The target was the J domain of mouse mitochondrial DnaJ homolog subfamily C member 30. Its site was a largely helical surface mixing aromatic and charged side chains, and the binder was an antibody Fv.

Target sequence: ALYELLGVPSTATQAQIKAAYYRQSFLYHPDRNPGSAEAAERFTRVSEAYLVLGSTILRRKYDRGL

Starting design: VH: EVQLVESGGGLVQPGGSLRLSCAASGFTFSGYGMNWVRQAPGKGLEWVSYIFNKDGFPYYADSVKGRFTISRDNAKNSLYLQMNSLRAEDTAVYYCARGSGDGGSRGSGTMFKYWGQGTLVTVSS VL: DIVMTQSPLSLPVTPGEPASISCRSSQSLQLTKDKSYLDWYLQKPGQSPQLLIYLASNRASGVPDRFSGSGSGTDFTLKISRVEAEDVGVYYCMQGLFPYTFGQGTRLEIK

This is the structural model for those sequences.
Amino acid sequence: ALYELLGVPSTATQAQIKAAYYRQSFLYHPDRNPGSAEAAERFTRVSEAYLVLGSTILRRKYDRGL
Amino acid sequence: EVQLVESGGGLVQPGGSLRLSCAASGFTFSGYGMNWVRQAPGKGLEWVSYIFNKDGFPYYADSVKGRFTISRDNAKNSLYLQMNSLRAEDTAVYYCARGSGDGGSRGSGTMFKYWGQGTLVTVSS
Amino acid sequence: DIVMTQSPLSLPVTPGEPASISCRSSQSLQLTKDKSYLDWYLQKPGQSPQLLIYLASNRASGVPDRFSGSGSGTDFTLKISRVEAEDVGVYYCMQGLFPYTFGQGTRLEIK
């Protein structure tokens, strides 16, 4: 689910994950999407996905089901 | 009355550096994301960079990433573009443009609603 | 990057006649339900660009109602119901996804 939220495969490199987060955070940023609950929810989910997948330690735990 | 005034353009050699400024007035500067957009002589428009209003998080076109740094000083109502490692293809009029605000009503959703007059940067030997 | 293709590139018009400019994107510009992230700008001779239309069809404040935008997804149109002399300039479409990209421009001139 987290990989789908960022739009990357589970084999993505950390650089690809960072680039995907960069793109997604721009697209759904509240400053660009005023009054959009859909964009705000997506922005939150994308940000939470990056907290996990952007960390090699947390990503390893996530990939193992921990 | 919304006003955006760019300054700092000039002639510089390839590999050089230049810092552009944009002075804002007539609106609550800290409530809006800000952009730089450039236009090479006789050519079309190219987006360069964007910085959000609250967290100041920056975004760049690939052509300038790693060489240009956008920043803002909300206390001074000012937007900046630090340009390093300049190339001939960076020659352009640089416009400061106001992006979307964070208002809850029918703000525009994107967009360069207000533009400055532009400042010319020429990169030539 | 999303490629924006405008047509025509040159548009001579007799005053009082309608004008139409097409903009096509290489990918859908619909990010959220019911919104297409497509703007239209006019750059009059010697001036900075000015916003005409945002989110495909919304007229910016102060823009005359003879300007209208339509379309969704990948195909967009700007229409001017009756061209006036002050409408001369270059019209750009721009996609508001990431990274922002502009069409090549359509030069409207009075013939």
């Amino acid at each position: 689910a987290l990989y789908e939220l960022l739009g990357v495969p589970s084999t993505a490199t950390q650089a690809q994950i960072k680039a995907a987060y960069y793109r997604q955070s721009f697209l759904y940023h509240p400053d660009r999407n005023p009054g959009s609950a859909e964009a705000a929810e997506r922005f939150t989910r994308v940000s939470e996905a990056y907290l996990v997948l952007g960390s090699t330690i947390l990503r390893r735990k996530y990939d193992r089901g921990l | 009355e919304v006003q955006l005034v760019e300054s700092g353009g000039g002639l510089v050699q390839p590999g050089g550096s230049l810092r552009l400024s944009c002075a804002a007035s007539g609106f609550t500067f800290s409530g809006y994301g800000m952009n730089w957009v450039r236009q090479a002589p006789g050519k079309g428009l190219e987006w360069v960079s964007y910085i959000f209003n609250k967290d100041g998080f920056p975004y760049y076109a690939d052509s300038v990433k790693g060489r240009f740094t956008i920043s803002r000083d909300n206390a001074k109502n000012s937007l900046y573009l630090q340009m390093n490692s300049l190339r001939a293809e960076d020659t352009a009029v640089y416009y400061c443009a106001r992006g979307s605000g964070d208002g809850g009503s029918r703000g525009s959703g994107t967009m360069f609603k207000y533009w400055g007059q532009g400042t010319l940067v020429t990169v030539s030997s | 990057d999303i490629v924006m293709t405008q047509s025509p590139l040159s548009l001579p018009v007799t005053p009082g006649e309608p004008a139409s400019i097409s903009c096509r994107s290489s990918q859908s510009l619909q990010l959220t339900k019911d919104k297409s992230y497509l703007d239209w700008y006019l750059q009059k001779p010697g001036q900075s660009p000015q916003l005409l239309i945002y989110l495909a069809s919304n007229r910016a404040s102060g823009v005359p109602d003879r300007f209208s935008g339509s379309g969704s997804g990948t195909d967009f149109t700007l229409k001017i119901s009756r061209v006036e002399a002050e409408d001369v300039g270059v019209y750009y479409c721009m996609q508001g996804l990431f990274p922002y990209t502009f069409g090549q421009g359509t030069r409207l001139e009075i013939k």

All structures and outcomes here were computed, and none was measured. Numbering runs sequentially along each chain. Antibody residues are marked heavy or light, and the parent is the best design so far.

The first design changed heavy glycine 104, which had no lasting contact, to leucine, and light tyrosine 37, hydrogen-bonded to target Asn33, to asparagine. This variant was expected to show far weaker binding than the parent. It could not be placed reliably, so contacts offered no explanation.

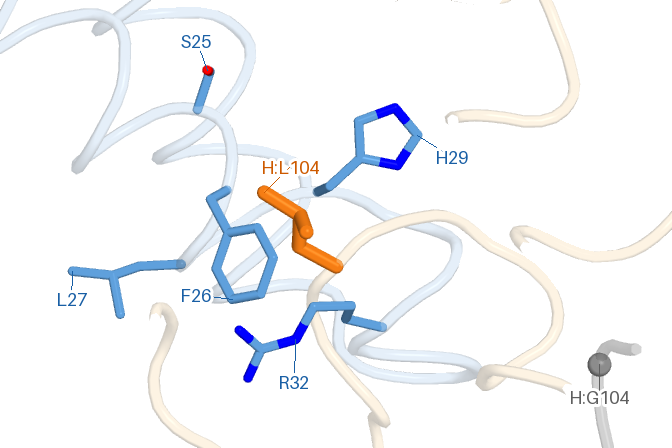
Heavy glycine 104 to leucine, overlaid on the parent's pose near target Ser25, Phe26, Leu27, His29 and Arg32 (old side chain gray, new orange, target blue). These views use one predicted model apiece and draw its polar contacts as dashes; the discussion ignores those that don't recur across predictions.

Next came heavy aspartate 55 to glutamate and light glycine 96 to leucine. The aspartate grazed target His29, and the glycine's backbone hydrogen-bonded to target Arg32. The variant was predicted to bind about as strongly. The glutamate made no stable contact, while the leucine kept the bond, which needed no particular side chain.

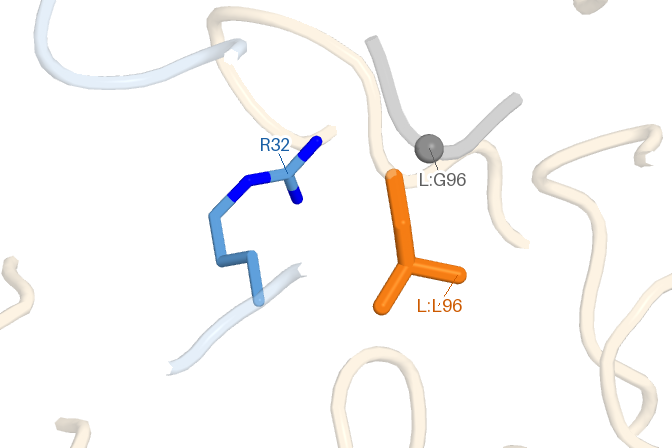
Light glycine 96 to leucine, beside target Arg32.

Heavy tyrosine 50 to tryptophan was paired with heavy lysine 54 to glutamate. The tyrosine rested on target Phe26, and the lysine brushed target Asp31. Modelled binding after these edits was far weaker, with no trustworthy pose. Crowding by the larger ring and repulsion from target Asp31 were both plausible causes.

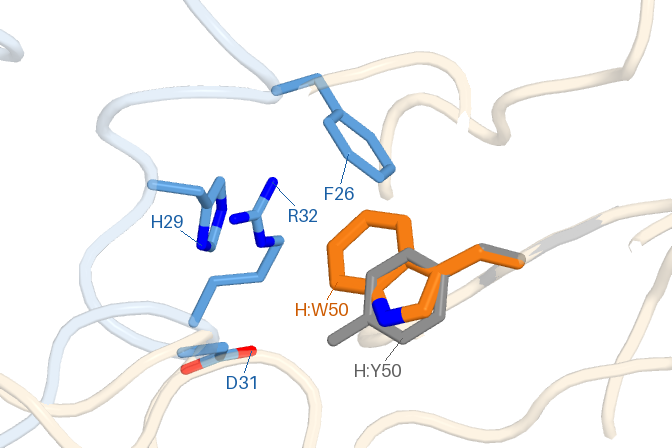
Heavy tyrosine 50 to tryptophan, overlaid on the parent's pose near target Phe26, His29, Asp31 and Arg32.

The following design changed light proline 99, without a regular contact, to valine, and light tyrosine 100, lying against target Phe26, to phenylalanine. Predicted affinity stood above the parent's, and both edits were carried forward. The phenylalanine still met target Phe26 and the valine just reached it, while heavy Tyr50 let go. Heavy Phe57 gained target Tyr21, and new hydrogen bonds joined heavy Tyr59 to the target Tyr22 backbone and the light Leu97 backbone to target Arg32. A less rigid, less polar loop may have settled better around the target's ring.

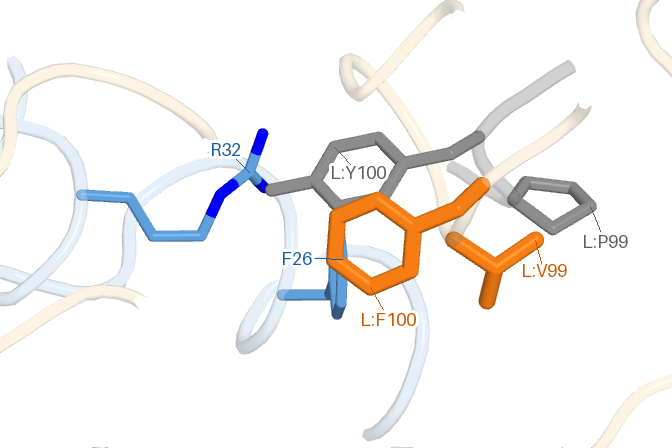
Light tyrosine 100 to phenylalanine and light proline 99 to valine, with target Phe26 and Arg32.

Heavy arginine 106 to lysine and light lysine 33 to tryptophan replaced residues that did not consistently meet the target. Binding was expected to be on par with the parent's. Neither replacement engaged the target, which likely explained the tolerance.

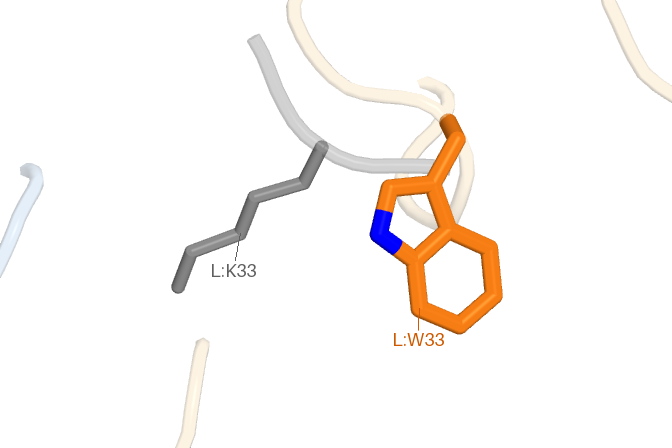
Light lysine 33 to tryptophan, with the parent overlaid on the new pose and no target residue near enough to draw.

Heavy tyrosine 59 to histidine came with light phenylalanine 98 to aspartate. The tyrosine lay against target Tyr22 and Phe26 and hydrogen-bonded to their backbone; the phenylalanine covered target Arg23 and Phe26. The variant was predicted to bind far less strongly, and no dependable pose emerged. Together, the edits probably stripped hydrophobic cover from target Phe26.

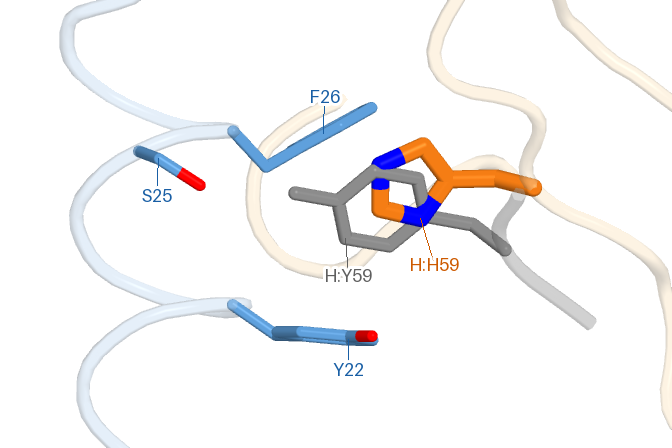
Heavy tyrosine 59 to histidine, with target Tyr22, Ser25 and Phe26.

Another design changed that same heavy tyrosine 59 to phenylalanine, and heavy threonine 110, which skimmed target Arg32, to isoleucine. Computed binding was about the same. The pose shifted, with heavy Phe52 and Asp55 trading target His29 for Tyr22, and the isoleucine found no partner. The new ring lost the hydrogen bonds but pressed on target Tyr22, Arg23 and Phe26, suggesting that packing mattered more than the hydroxyl.

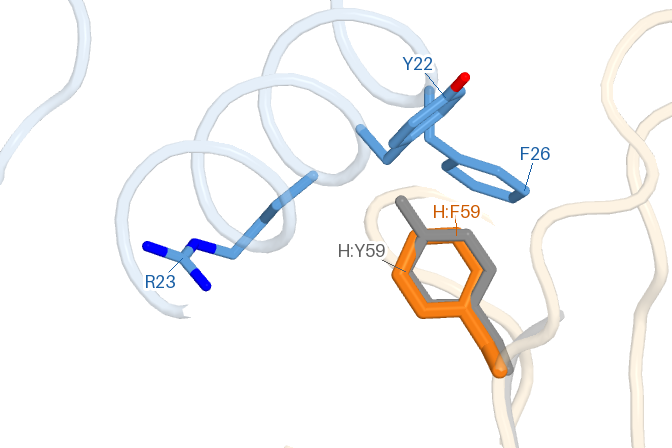
Heavy tyrosine 59 to phenylalanine near target Tyr22, Arg23 and Phe26, with the parent overlaid on the new pose.

Heavy phenylalanine 57 to methionine was combined with heavy aspartate 102 to serine. The ring sat on target Tyr21 and Tyr22, and the aspartate grazed target Asp31. Modelled affinity rose above the parent's, making this the new parent. The methionine kept both tyrosines and added target Ser25, while the serine still grazed target Asp31. A more flexible fit, relief of charge repulsion, or both may have helped.

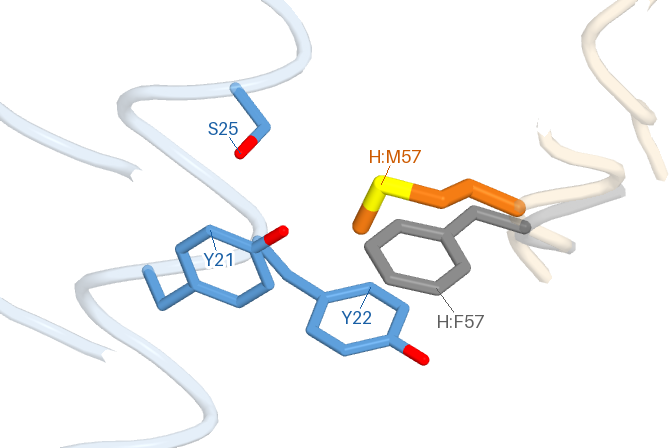
Heavy phenylalanine 57 to methionine, with target Tyr21, Tyr22 and Ser25.

Heavy tyrosine 59 to phenylalanine returned, now with heavy glycine 109 to valine. The tyrosine still held target Tyr22 and Phe26, and the glycine brushed target Arg32. This variant was expected to roughly match the parent's binding. The ring kept its packing, the valine reached target Pro34, and heavy Gly101 bonded backbone to backbone with target Asp31. Again the hydroxyl seemed dispensable, though the new contacts could have offset its loss.

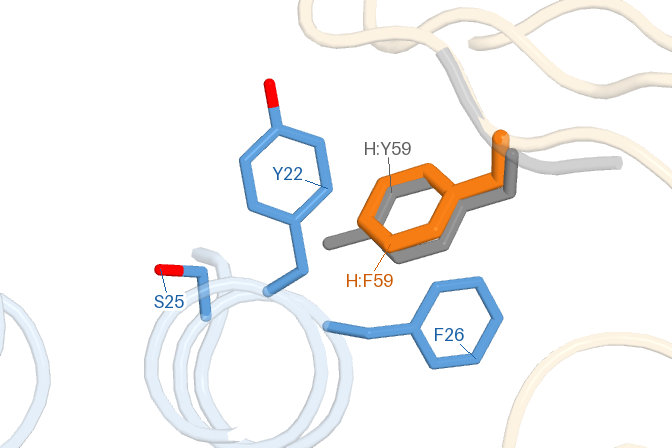
Heavy tyrosine 59 to phenylalanine, with target Tyr22, Ser25 and Phe26.

Then came heavy glycine 33 to tyrosine and light leucine 31 to tryptophan. The glycine just reached target Asp31, and the leucine leaned on target Leu27 and Tyr28. The variant was predicted to bind much less strongly. Both positions kept their partners, so the contacts left the drop unexplained.

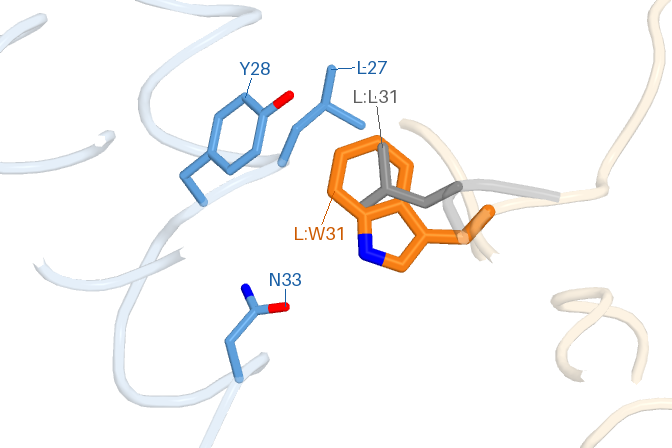
Light leucine 31 to tryptophan, with target Leu27, Tyr28 and Asn33.

Heavy asparagine 53 to serine accompanied light threonine 32 to asparagine. Heavy Asn53 hydrogen-bonded to target Asp31 through backbone and side chain, while light Thr32 had no persistent contact in this parent. Computed binding was stronger, and both edits were kept. Heavy Ser53 preserved the bonds, and light Asn32 added one to target Tyr28. The amide's longer reach may have helped, although neither edit was tested alone.

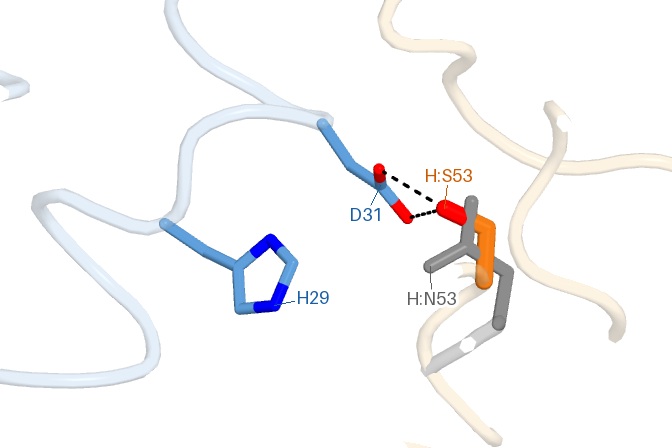
Heavy asparagine 53 to serine, with target His29 and Asp31.

Heavy glycine 33 to tyrosine was next paired with light valine 99 to tyrosine. The old residues lightly touched target Asp31 and Phe26, respectively. Predicted affinity stood far below the parent's. Heavy Tyr33 pressed on target Asp31 and Arg32, and light Tyr99 only grazed target Phe26. Meanwhile heavy Phe52 lost target Arg32, heavy Met57 lost target Ser25, and heavy Tyr59 lost its bond to target Tyr22. The added bulk probably disturbed the surrounding fit.

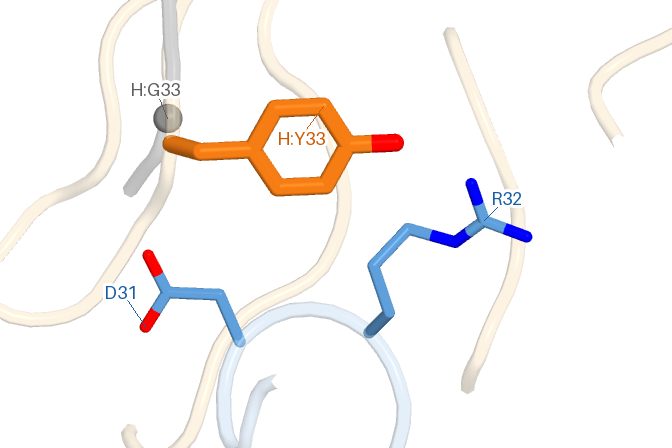
Heavy glycine 33 to tyrosine, with target Asp31 and Arg32.

A further design changed heavy glycine 33 to serine and heavy serine 102 to aspartate. The glycine bordered target Asp31, and the old serine skimmed target Pro30, Asp31 and Pro34. Binding was expected to be on par with the parent's. Heavy Ser33 kept the faint contact, while heavy Asp102 had no stable one. A small residue thus seemed acceptable at heavy 33, and charge repulsion at heavy 102 looked a less likely explanation for the earlier gain.

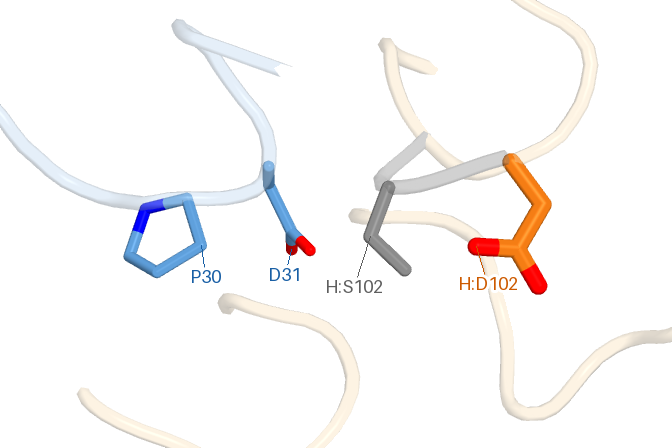
Heavy serine 102 to aspartate, with target Pro30 and Asp31.

Heavy glycine 101 to arginine came with light valine 99 to leucine. The glycine brushed target Asp31 and Pro34, and the valine target Phe26. The variant was predicted to bind less strongly. The leucine now sat against target Phe26 and heavy Ser102 bonded to target Asp31, but the arginine only grazed that acid. Light Asn32 lost its bond to target Tyr28, perhaps outweighing the gains.

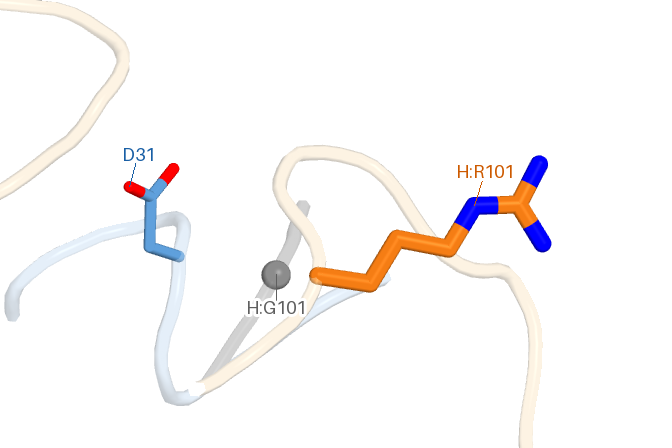
Heavy glycine 101 to arginine, beside target Asp31.

Heavy serine 102 to tyrosine was joined by light valine 99 to proline. The serine skimmed target Pro30, Asp31 and Pro34, and the valine target Phe26. Modelled binding was far weaker. The tyrosine lay on target Asp31, but the proline made no lasting contact. Heavy Met57 lost target Tyr22 and Ser25, and heavy Tyr59 exchanged its bond to target Tyr22 for one to Ser25. This partly restored the starting arrangement, hinting at the proline, though the tyrosine's bulk could also have contributed.

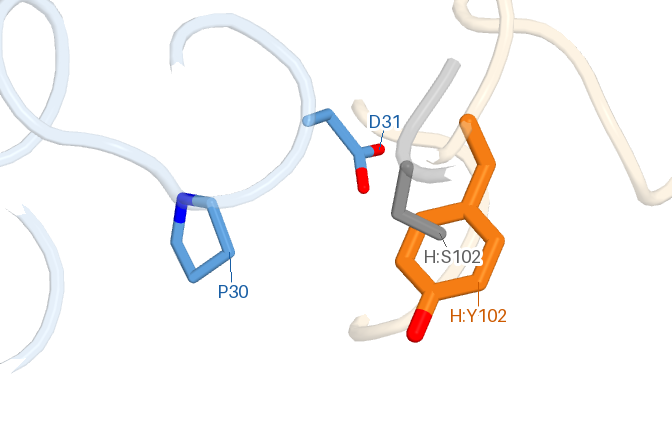
Heavy serine 102 to tyrosine, with target Pro30 and Asp31.

The best design overall carried heavy Ser53, Met57 and Ser102 with light Asn32, Val99 and Phe100. It was predicted to bind far more strongly than the start, with moderate confidence in its interface.

Final design: VH: EVQLVESGGGLVQPGGSLRLSCAASGFTFSGYGMNWVRQAPGKGLEWVSYIFSKDGMPYYADSVKGRFTISRDNAKNSLYLQMNSLRAEDTAVYYCARGSGSGGSRGSGTMFKYWGQGTLVTVSS VL: DIVMTQSPLSLPVTPGEPASISCRSSQSLQLNKDKSYLDWYLQKPGQSPQLLIYLASNRASGVPDRFSGSGSGTDFTLKISRVEAEDVGVYYCMQGLFVFTFGQGTRLEIK

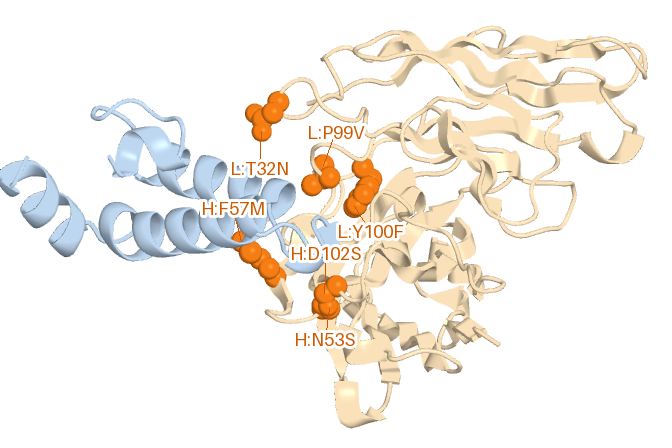
The final complex, with the target pale blue, the binder pale orange and side chains differing from the start as orange spheres.

The predictions favored aromatic cover around target Phe26, supplied by heavy Phe52 and Tyr59 and light Phe98 and Phe100, with phenylalanine also tolerated at heavy 59. Hydrophobic side chains flanked it: heavy Met57 on target Tyr21, Tyr22 and Ser25, and light Leu31 and Leu97 on target Leu27. The polar positions took compact hydrogen-bonding partners: heavy Ser53 for target Asp31, heavy Asp55 for target His29, light Asn32 for target Tyr28, and the backbone of light 96 and 97 for target Arg32.

Because edits came in pairs, the warnings were tentative. The predictions favored small residues over bulky ones at heavy 33, 101 and 102, and valine at light 99. They disfavored designs that enlarged heavy Tyr50 or light Leu31, paired leucine at heavy 104 with asparagine at light 37, or replaced the rings at heavy 59 and light 98 with more polar side chains.